The target is a DUF1885 domain-containing protein from Bacillaceae, possibly a single domain of the full protein. Its site is mostly helical, running from Y41 and K44, past a loop bearing D70, along a helix from F104 to K115, and out to N129 and R131.

Target sequence: MSLRSYIRLQNQTISIEEVQKMIDDYRQSVQKTGKQLDYSYEEKAFPYSIFTPENQGSGECLYLSSKDPDYHLIRIGIGEEPIPGMKGDLSPYIEISLERNSTFADKGKANELAKYMAKKKQGDLQLFNGRIMHFHK

Starting minibinder: DEIRERLRFRLFDMLSFLADEYDIGISSSEIDELAKKIVSGFPSKESLEEFFKILFKAVEKYVQ

Computed backbone of the complex, before any changes:
Amino acid sequence: MSLRSYIRLQNQTISIEEVQKMIDDYRQSVQKTGKQLDYSYEEKAFPYSIFTPENQGSGECLYLSSKDPDYHLIRIGIGEEPIPGMKGDLSPYIEISLERNSTFADKGKANELAKYMAKKKQGDLQLFNGRIMHFHK
Amino acid sequence: DEIRERLRFRLFDMLSFLADEYDIGISSSEIDELAKKIVSGFPSKESLEEFFKILFKAVEKYVQ
């Protein structure tokens, strides 16, 4: 599916609060990579604001939206899937989704963020084209 | 230059995405250097903006 990417978290748990923490850490790490501590710089490197949908409670998802005309929207949520051979057990994953009017700039930034989170969780990243990158040792 | 830096970030993300999707063995530092060279090679802000306007529209149609 060209509009979705997944981070599969083997035997780990995940909460939407932890996902938001990783996104905040990503923003901070962009600022710390030896570049000037300039608020304008952070906005150019990560031009999104984070919000939670009002009508879903904790919702299990976040939206990254942008006022920059080159960007539109990225949705990040969590889900669960059956573990093969472990009847009744579920493994959580992080889902990164694009809208039909999301831009290629959204897709590129979504990919960078997905790699960051997959590395942090040592997970398996299914790219938008279905190819899998492994970040575990 | 603010516009050059903004377009360098977009180019980095695009090249990194393509390298990942097609399993191209190029490092992030090599991609960053390539993005810097491409952006700095334009003689004016106007020619740079026109090039990237055309490029990103074409890539969006192809990859979508």
């Amino acid at each position: 599916m060209s509009l979705r990417s997944y981070i599969r978290l083997q035997n780990q748990t995940i909460s939407i609060e932890e996902v938001q923490k990783m996104i905040d850490d990503y923003r901070q790490s962009v600022q710390k990579t030896g570049k000037q501590l300039d608020y304008s710089y952070e906005e150019k490197a990560f031009p999104y604001s984070i919000f939670t949908p009002e009508n879903q409670g904790s919702g299990e998802c976040l939206y990254l939206s942008s006022k920059d005309p080159d960007y539109h929207l990225i949705r990040i949520g969590i889900g669960e899937e059956p573990i093969p051979g472990m009847k009744g057990d579920l493994s959580p994953y992080i889902e990164i989704s694009l809208e039909r009017n999301s831009t290629f700039a959204d897709k590129g930034k979504a990919n960078e963020l997905a790699k960051y989170m997959a590395k942090k969780k040592q997970g398996d990243l299914q790219l938008f084209n279905g190819r899998i990158m492994h970040f575990h040792k | 230059d603010e516009i050059r830096e903004r377009l360098r970030f977009r180019l980095f993300d695009m090249l990194s995405f393509l390298a990942d999707e097609y399993d191209i063995g190029i490092s992030s530092s090599e991609i960053d250097e390539l993005a810097k060279k491409i952006v700095s090679g334009f003689p004016s802000k106007e020619s740079l903006e026109e090039f990237f306007k055309i490029l990103f529209k074409a890539v969006e149609k192809y990859v979508q």

The binder lays its first helix across this site and serves as our initial lead. Every structure and binding outcome here is computed; nothing has been measured.

## Charges along the first helix

Binder E2 touches target K44, F9 lies against target Y41, K44 and A45, and D13 and D20 form salt bridges with target K109 and K115. Should E2T/F9M/D13K/D20E bind worse than the current lead?

Yes, it is predicted to be far worse, with no reliable placement on the target. D13K plausibly turns attraction to K109 into repulsion, though any of the substitutions could contribute.

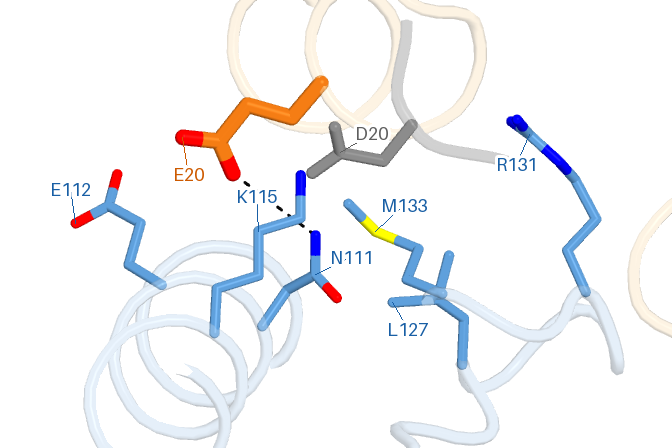
Binder D20E near target N111, K115 and R131, with the old side chain gray, the new one orange and target residues blue. Here and below, any dashes link polar atoms that lie close in one sampled model; the description keeps to bonds found in a majority of the models.

## Similar polar side chains

Binder D13 pairs with target K109, E21 hydrogen-bonds to target F128 and N129, and D23 pairs with target R131; Q64 has no steady partner. Is the binder improved by D13E/E21Q/D23E/Q64T?

It appears not: predicted binding worsens greatly, and the model cannot settle on a complex. Both aspartate replacements keep their charge, so reach may matter, but E21Q also removes a charge.

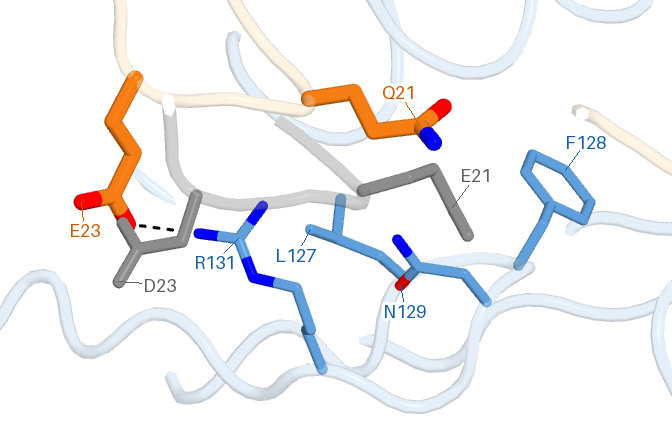
Binder E21Q and D23E near target F128, N129 and R131.

## Positions 2, 12, 13 and 17

Binder F17 rests against target F104, K107, N111 and F128. E2 and D13 meet target lysines, while F12 grazes target E112. Does E2L/F12V/D13K/F17D damage binding?

It does, severely, according to the prediction, which finds no dependable pose. An aspartate beside target F104 would be costly to bury, and D13K again faces a lysine.

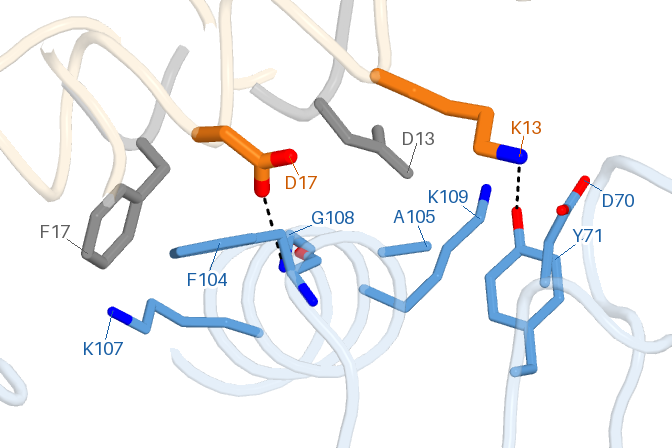
Binder F17D and D13K near target F104, K107 and K109.

## Leucine at position 5

Binder E5 makes no lasting contact with the target. Does E5L strengthen binding?

Yes, predicted binding is stronger. L5 packs against target L37 and Y41, although binder F17 loses touch with target F128. Leucine probably helps by covering nonpolar surface that glutamate left unused. This candidate becomes the current lead.

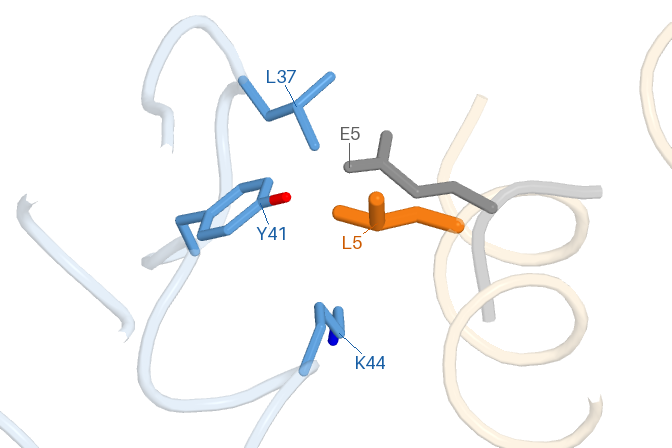
Binder E5L near target L37, Y41 and K44.

## Rings and a proline

Binder R10 and D23 form salt bridges with target D70 and R131, S16 hydrogen-bonds to target E112 and K115, and F17 lies against target F104. Which binds more strongly, R10Y/S16P/F17W/D23F or the current lead?

The lead, by a wide predicted margin; the candidate has no trustworthy docking position. It gives up those salt bridges, and proline may distort the binding helix.

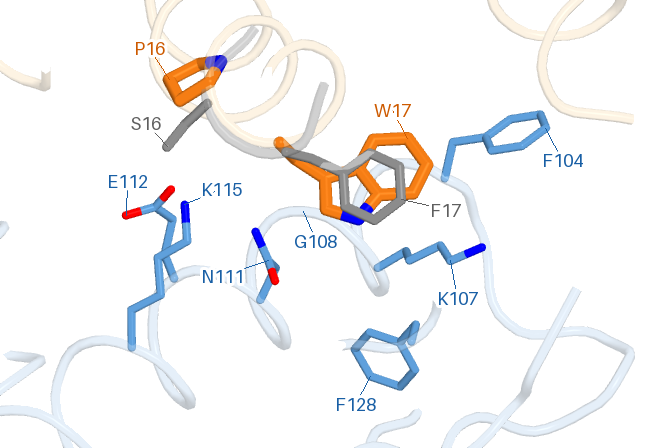
Binder F17W and S16P near target F104, E112 and K115.

## Position 56 in the third helix

Binder F56 has no steady target partner. Would we expect F56L to bind worse than the current lead?

Yes, the prediction is worse. Binder L56 and L18 both now touch target F104, while binder E2 comes near the like charge of target D38. These contacts do not clearly explain the loss, but they show that touching more need not mean binding better.

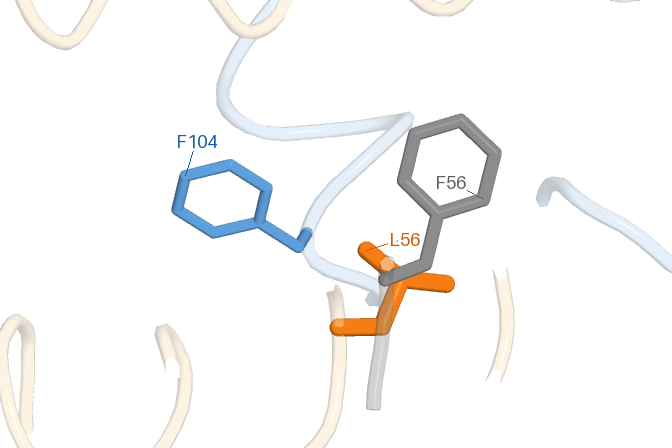
Binder F56L beside target F104.

## Both ends of the interface

Binder E2 pairs with target K44, L5 covers target L37 and Y41, E21 hydrogen-bonds to target F128 and N129, and E60 touches target F104. Does E2I/L5F/E21R/E60N improve the binder?

Apparently not: predicted binding falls sharply, with no convincing complex. The salt bridge to K44 is forfeited, and R21 brings positive charge toward target R131; either could hurt.

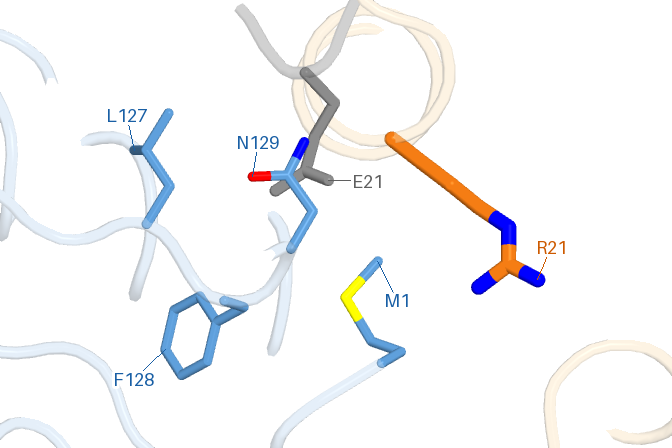
Binder E21R near target F128 and N129.

## The first and third helices together

Binder M14 touches target F104, and S16 hydrogen-bonds to target E112 and K115. Neither F52 nor F56 has a steady target contact. Is binding damaged by M14V/S16R/F52Y/F56L?

It is not; predicted binding improves greatly, and the binder shifts its pose. V14 packs against target F104 and A105. R16 forms a salt bridge with target E112, despite nearby K115, and the added hydroxyl of Y52 offers a hydrogen bond to target D70. Binder R10 also gains a salt bridge to target D68, and D13 a hydrogen bond to target Y71.

The binder seems to sit more snugly, though no single substitution can claim the credit. F56L, unfavorable alone, now only brushes target D70 and F104. All four carry forward in the new lead.

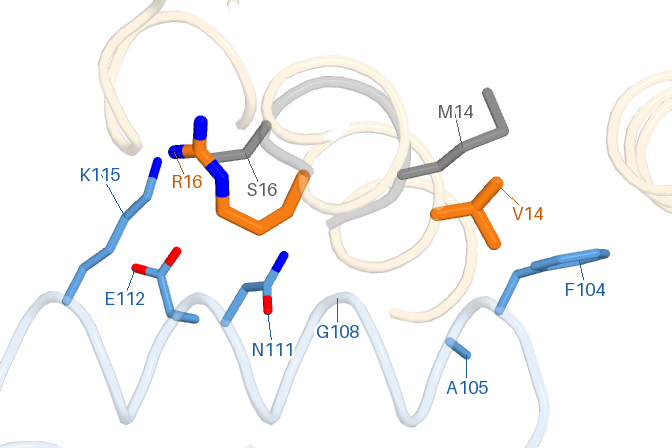
Binder S16R and M14V near target F104, A105, E112 and K115.

## Side-chain size at position 14

Binder V14 sits against target F104 and A105. Does V14L make binding stronger?

No, predicted binding gets weaker. L14 keeps F104 but loses A105, and binder D13 loses target G108. Like the original methionine, leucine misses A105, suggesting that compact valine lets the helices approach more closely.

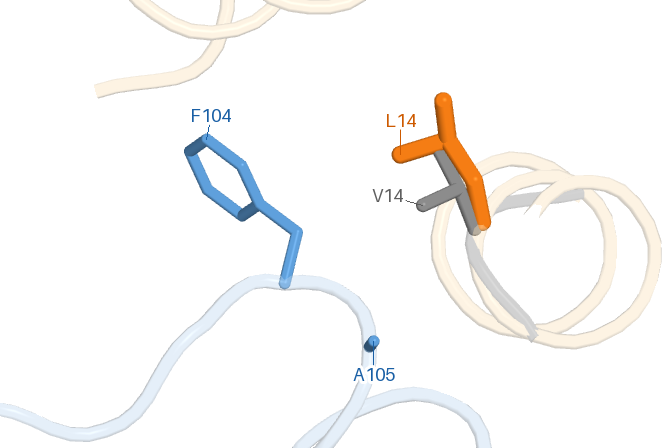
Binder V14L beside target F104 and A105.

## A hydroxyl at position 17

Binder F17 now packs against target M1, F104 and K107. How does F17Y rank against the current lead?

The lead is predicted to bind far more strongly. Y17 retains F104 and K107 but loses M1 and gains no hydrogen bond. The likely cost is a polar hydroxyl placed in a close-fitting spot without a partner.

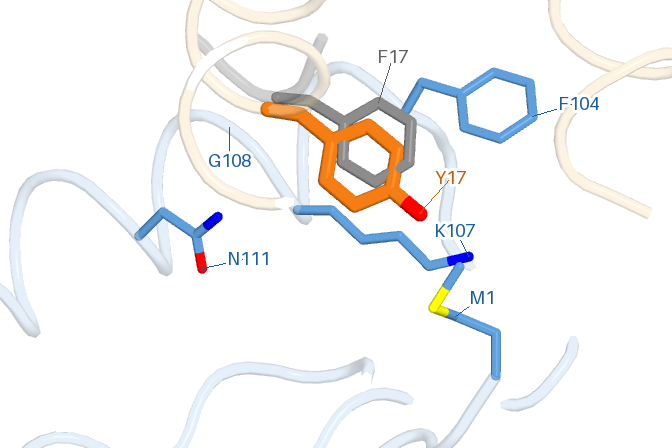
Binder F17Y near target M1, F104 and K107.

## Positions 9, 16, 17 and 64

Binder F9 covers target Y41, K44 and A45, R16 pairs with target E112, F17 meets target M1, F104 and K107, and Q64 grazes M1. Should F9V/R16S/F17Y/Q64A fall behind the current lead?

Yes, far behind in predicted binding. V9 no longer reaches K44, S16 trades the salt bridge for hydrogen bonds, and binder D13 loses target Y71. Y17 exchanges M1 for target N111 and F128, and A64 makes a backbone hydrogen bond to K107. These gains evidently do not compensate, and F17Y was already costly alone.

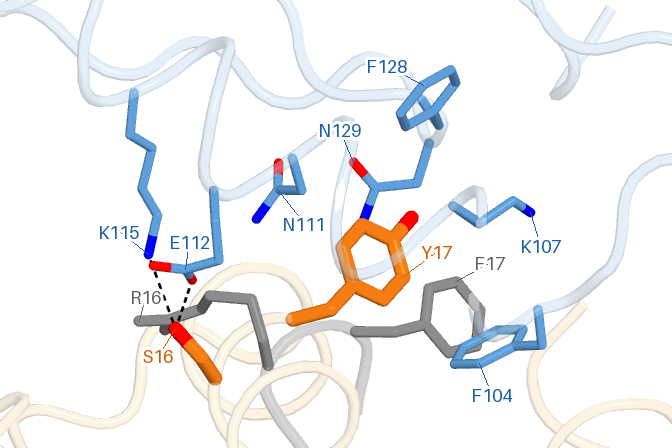
Binder F17Y and R16S near target F104, K107, E112 and K115.

## Three glutamates and a valine

Binder E2 pairs with target K44, E21 contacts target M1 and R131, and V14 and E60 touch target F104. Is E2W/V14L/E21G/E60M an improvement?

It appears not; the computed result is much worse, and the pose is uncertain. Besides including the unfavorable V14L, it removes the salt bridge to K44 and introduces glycine, which may loosen the helix end.

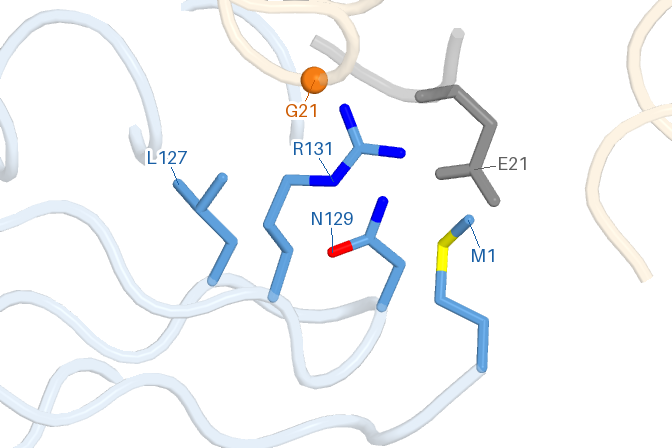
Binder E21G near target M1, N129 and R131.

## Three rings and an arginine

Binder F9 and F17 lie against target Y41 and F104 respectively, R16 pairs with target E112, and Y52 hydrogen-bonds to target D70. Does F9Q/R16I/F17M/Y52E harm binding?

It does: predicted binding suffers badly, and no credible arrangement emerges. Losing the aromatic rings probably weakens packing, while E52 would put a negative charge beside D70.

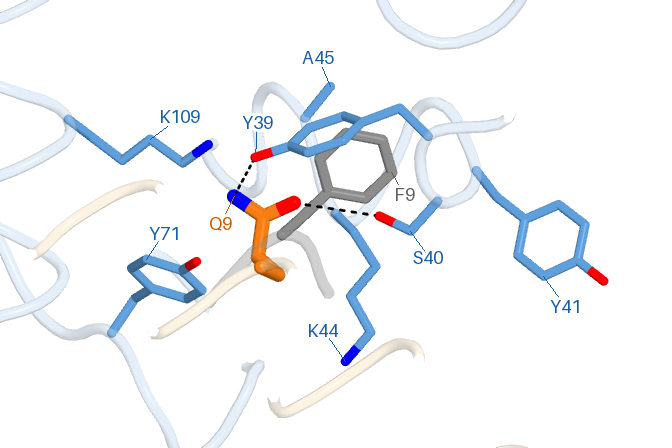
Binder F9Q near target Y41, K44 and A45.

## Positions 9, 21, 52 and 59

Binder F9 covers target Y41, K44 and A45, E21 meets target M1 and R131, Y52 bonds to target D70, and V59 touches target F104. Does F9D/E21A/Y52F/V59I strengthen binding?

No, it is predicted to be far weaker, with no well-defined complex. Aspartate is probably a poor cover for Y41 and A45, and F52 lacks the hydroxyl that reached D70.

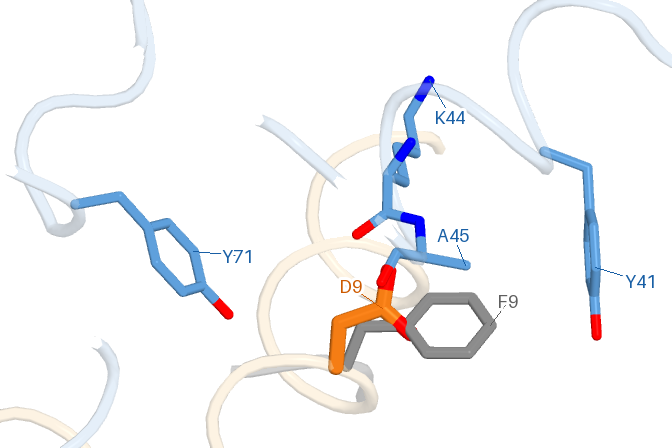
Binder F9D near target Y41, K44 and A45, with the candidate laid onto the current lead's pose.

## The start of the first helix

Binder L5 and F9 pack against target Y41 and K44, R6 pairs with target D68, and E21 contacts target M1 and R131. Which is stronger, L5D/R6E/F9E/E21T or the current lead?

The prediction strongly favors the lead and cannot place the candidate reliably. Acids might seem suited to K44, but they replace the nonpolar cover over Y41, and E6 would likely repel D68.

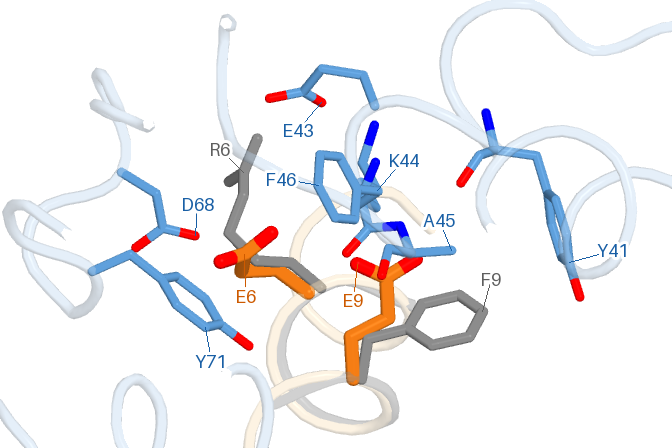
Binder F9E and R6E near target Y41, K44 and D68, with the candidate laid onto the current lead's pose.

## Positions 2, 5, 17 and 21

Binder E2 and L5 meet target K44, with L5 also on target Y41. F17 and E21 share target M1. Should E2M/L5A/F17Y/E21R bind less well than the current lead?

Yes, much less well in the model, which leaves its position unresolved. F17Y may be explanation enough, and alanine also offers little surface to Y41.

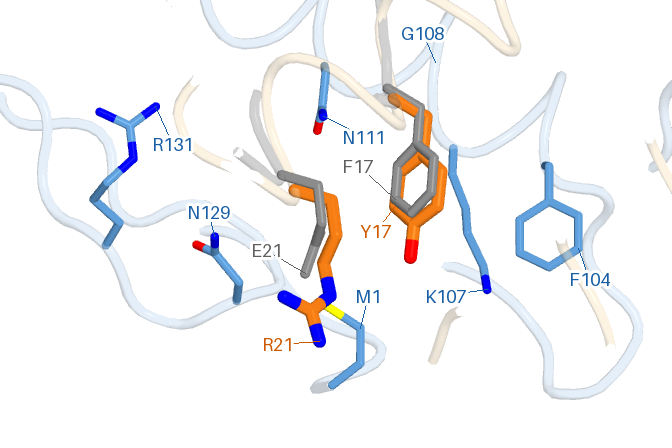
Binder F17Y and E21R near target M1, F104 and R131.

## Exchanging rings and charges

Binder F12 packs against target E112, with which R16 forms a salt bridge while lying near target K115. L18 and S29 have no steady target partners. Is the binder improved by F12R/R16Y/L18V/S29K?

It appears so; predicted binding is stronger. R12 takes over the salt bridge to E112, though it sits near target K109. Y16 lies across target G108, N111, E112 and K115 and hydrogen-bonds to K115. Binder E2 and E21 gain hydrogen bonds to target S40 and N129, while V18 and K29 make no steady contact.

Moving the arginine plausibly keeps E112 paired while easing repulsion from K115, but the substitutions were not tested separately. All four are kept.

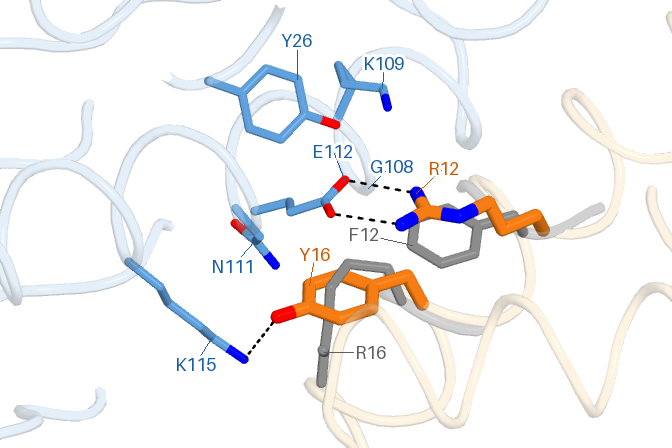
Binder R16Y and F12R near target G108, K109, E112 and K115.

## What this target wants

That candidate is the best overall, with a confidently modelled interface and far better predicted binding than the start.

Final binder: DEIRLRLRFRLRDVLYFVADEYDIGISSKEIDELAKKIVSGFPSKESLEEFYKILLKAVEKYVQ

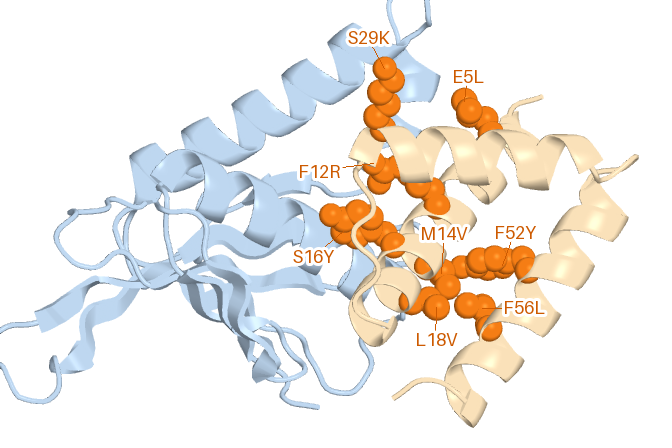
The final complex, with the target pale blue, the binder pale orange and side chains that differ from the start as orange spheres.

The predictions favor a first helix with two nonpolar patches: binder L5 and F9 over target Y41 and K44, and compact V14 with F17 at target F104, supported by V59 and E60 from the third helix. Single substitutions give the clearest evidence: leucine over glutamate at 5, valine over leucine at 14, and phenylalanine over tyrosine at 17.

Around these patches, the favored design matches charges. Binder R6 and R10 face target D68 and D70, and R12 faces target E112. Acidic binder residues 2, 13, 20 and 23 meet target K44, K109, K115 and R131, while E21 hydrogen-bonds to target N129. Tyrosines suit binder positions 16 and 52, where target K115 and D70 offer hydrogen-bond partners. These preferences rest on contacts and grouped substitutions, so they are less certain.

The predictions argue against extra bulk at 14 and a hydroxyl at 17 and, more tentatively, against acids in the nonpolar patches, reversed salt-bridge charges and proline within the binding helix.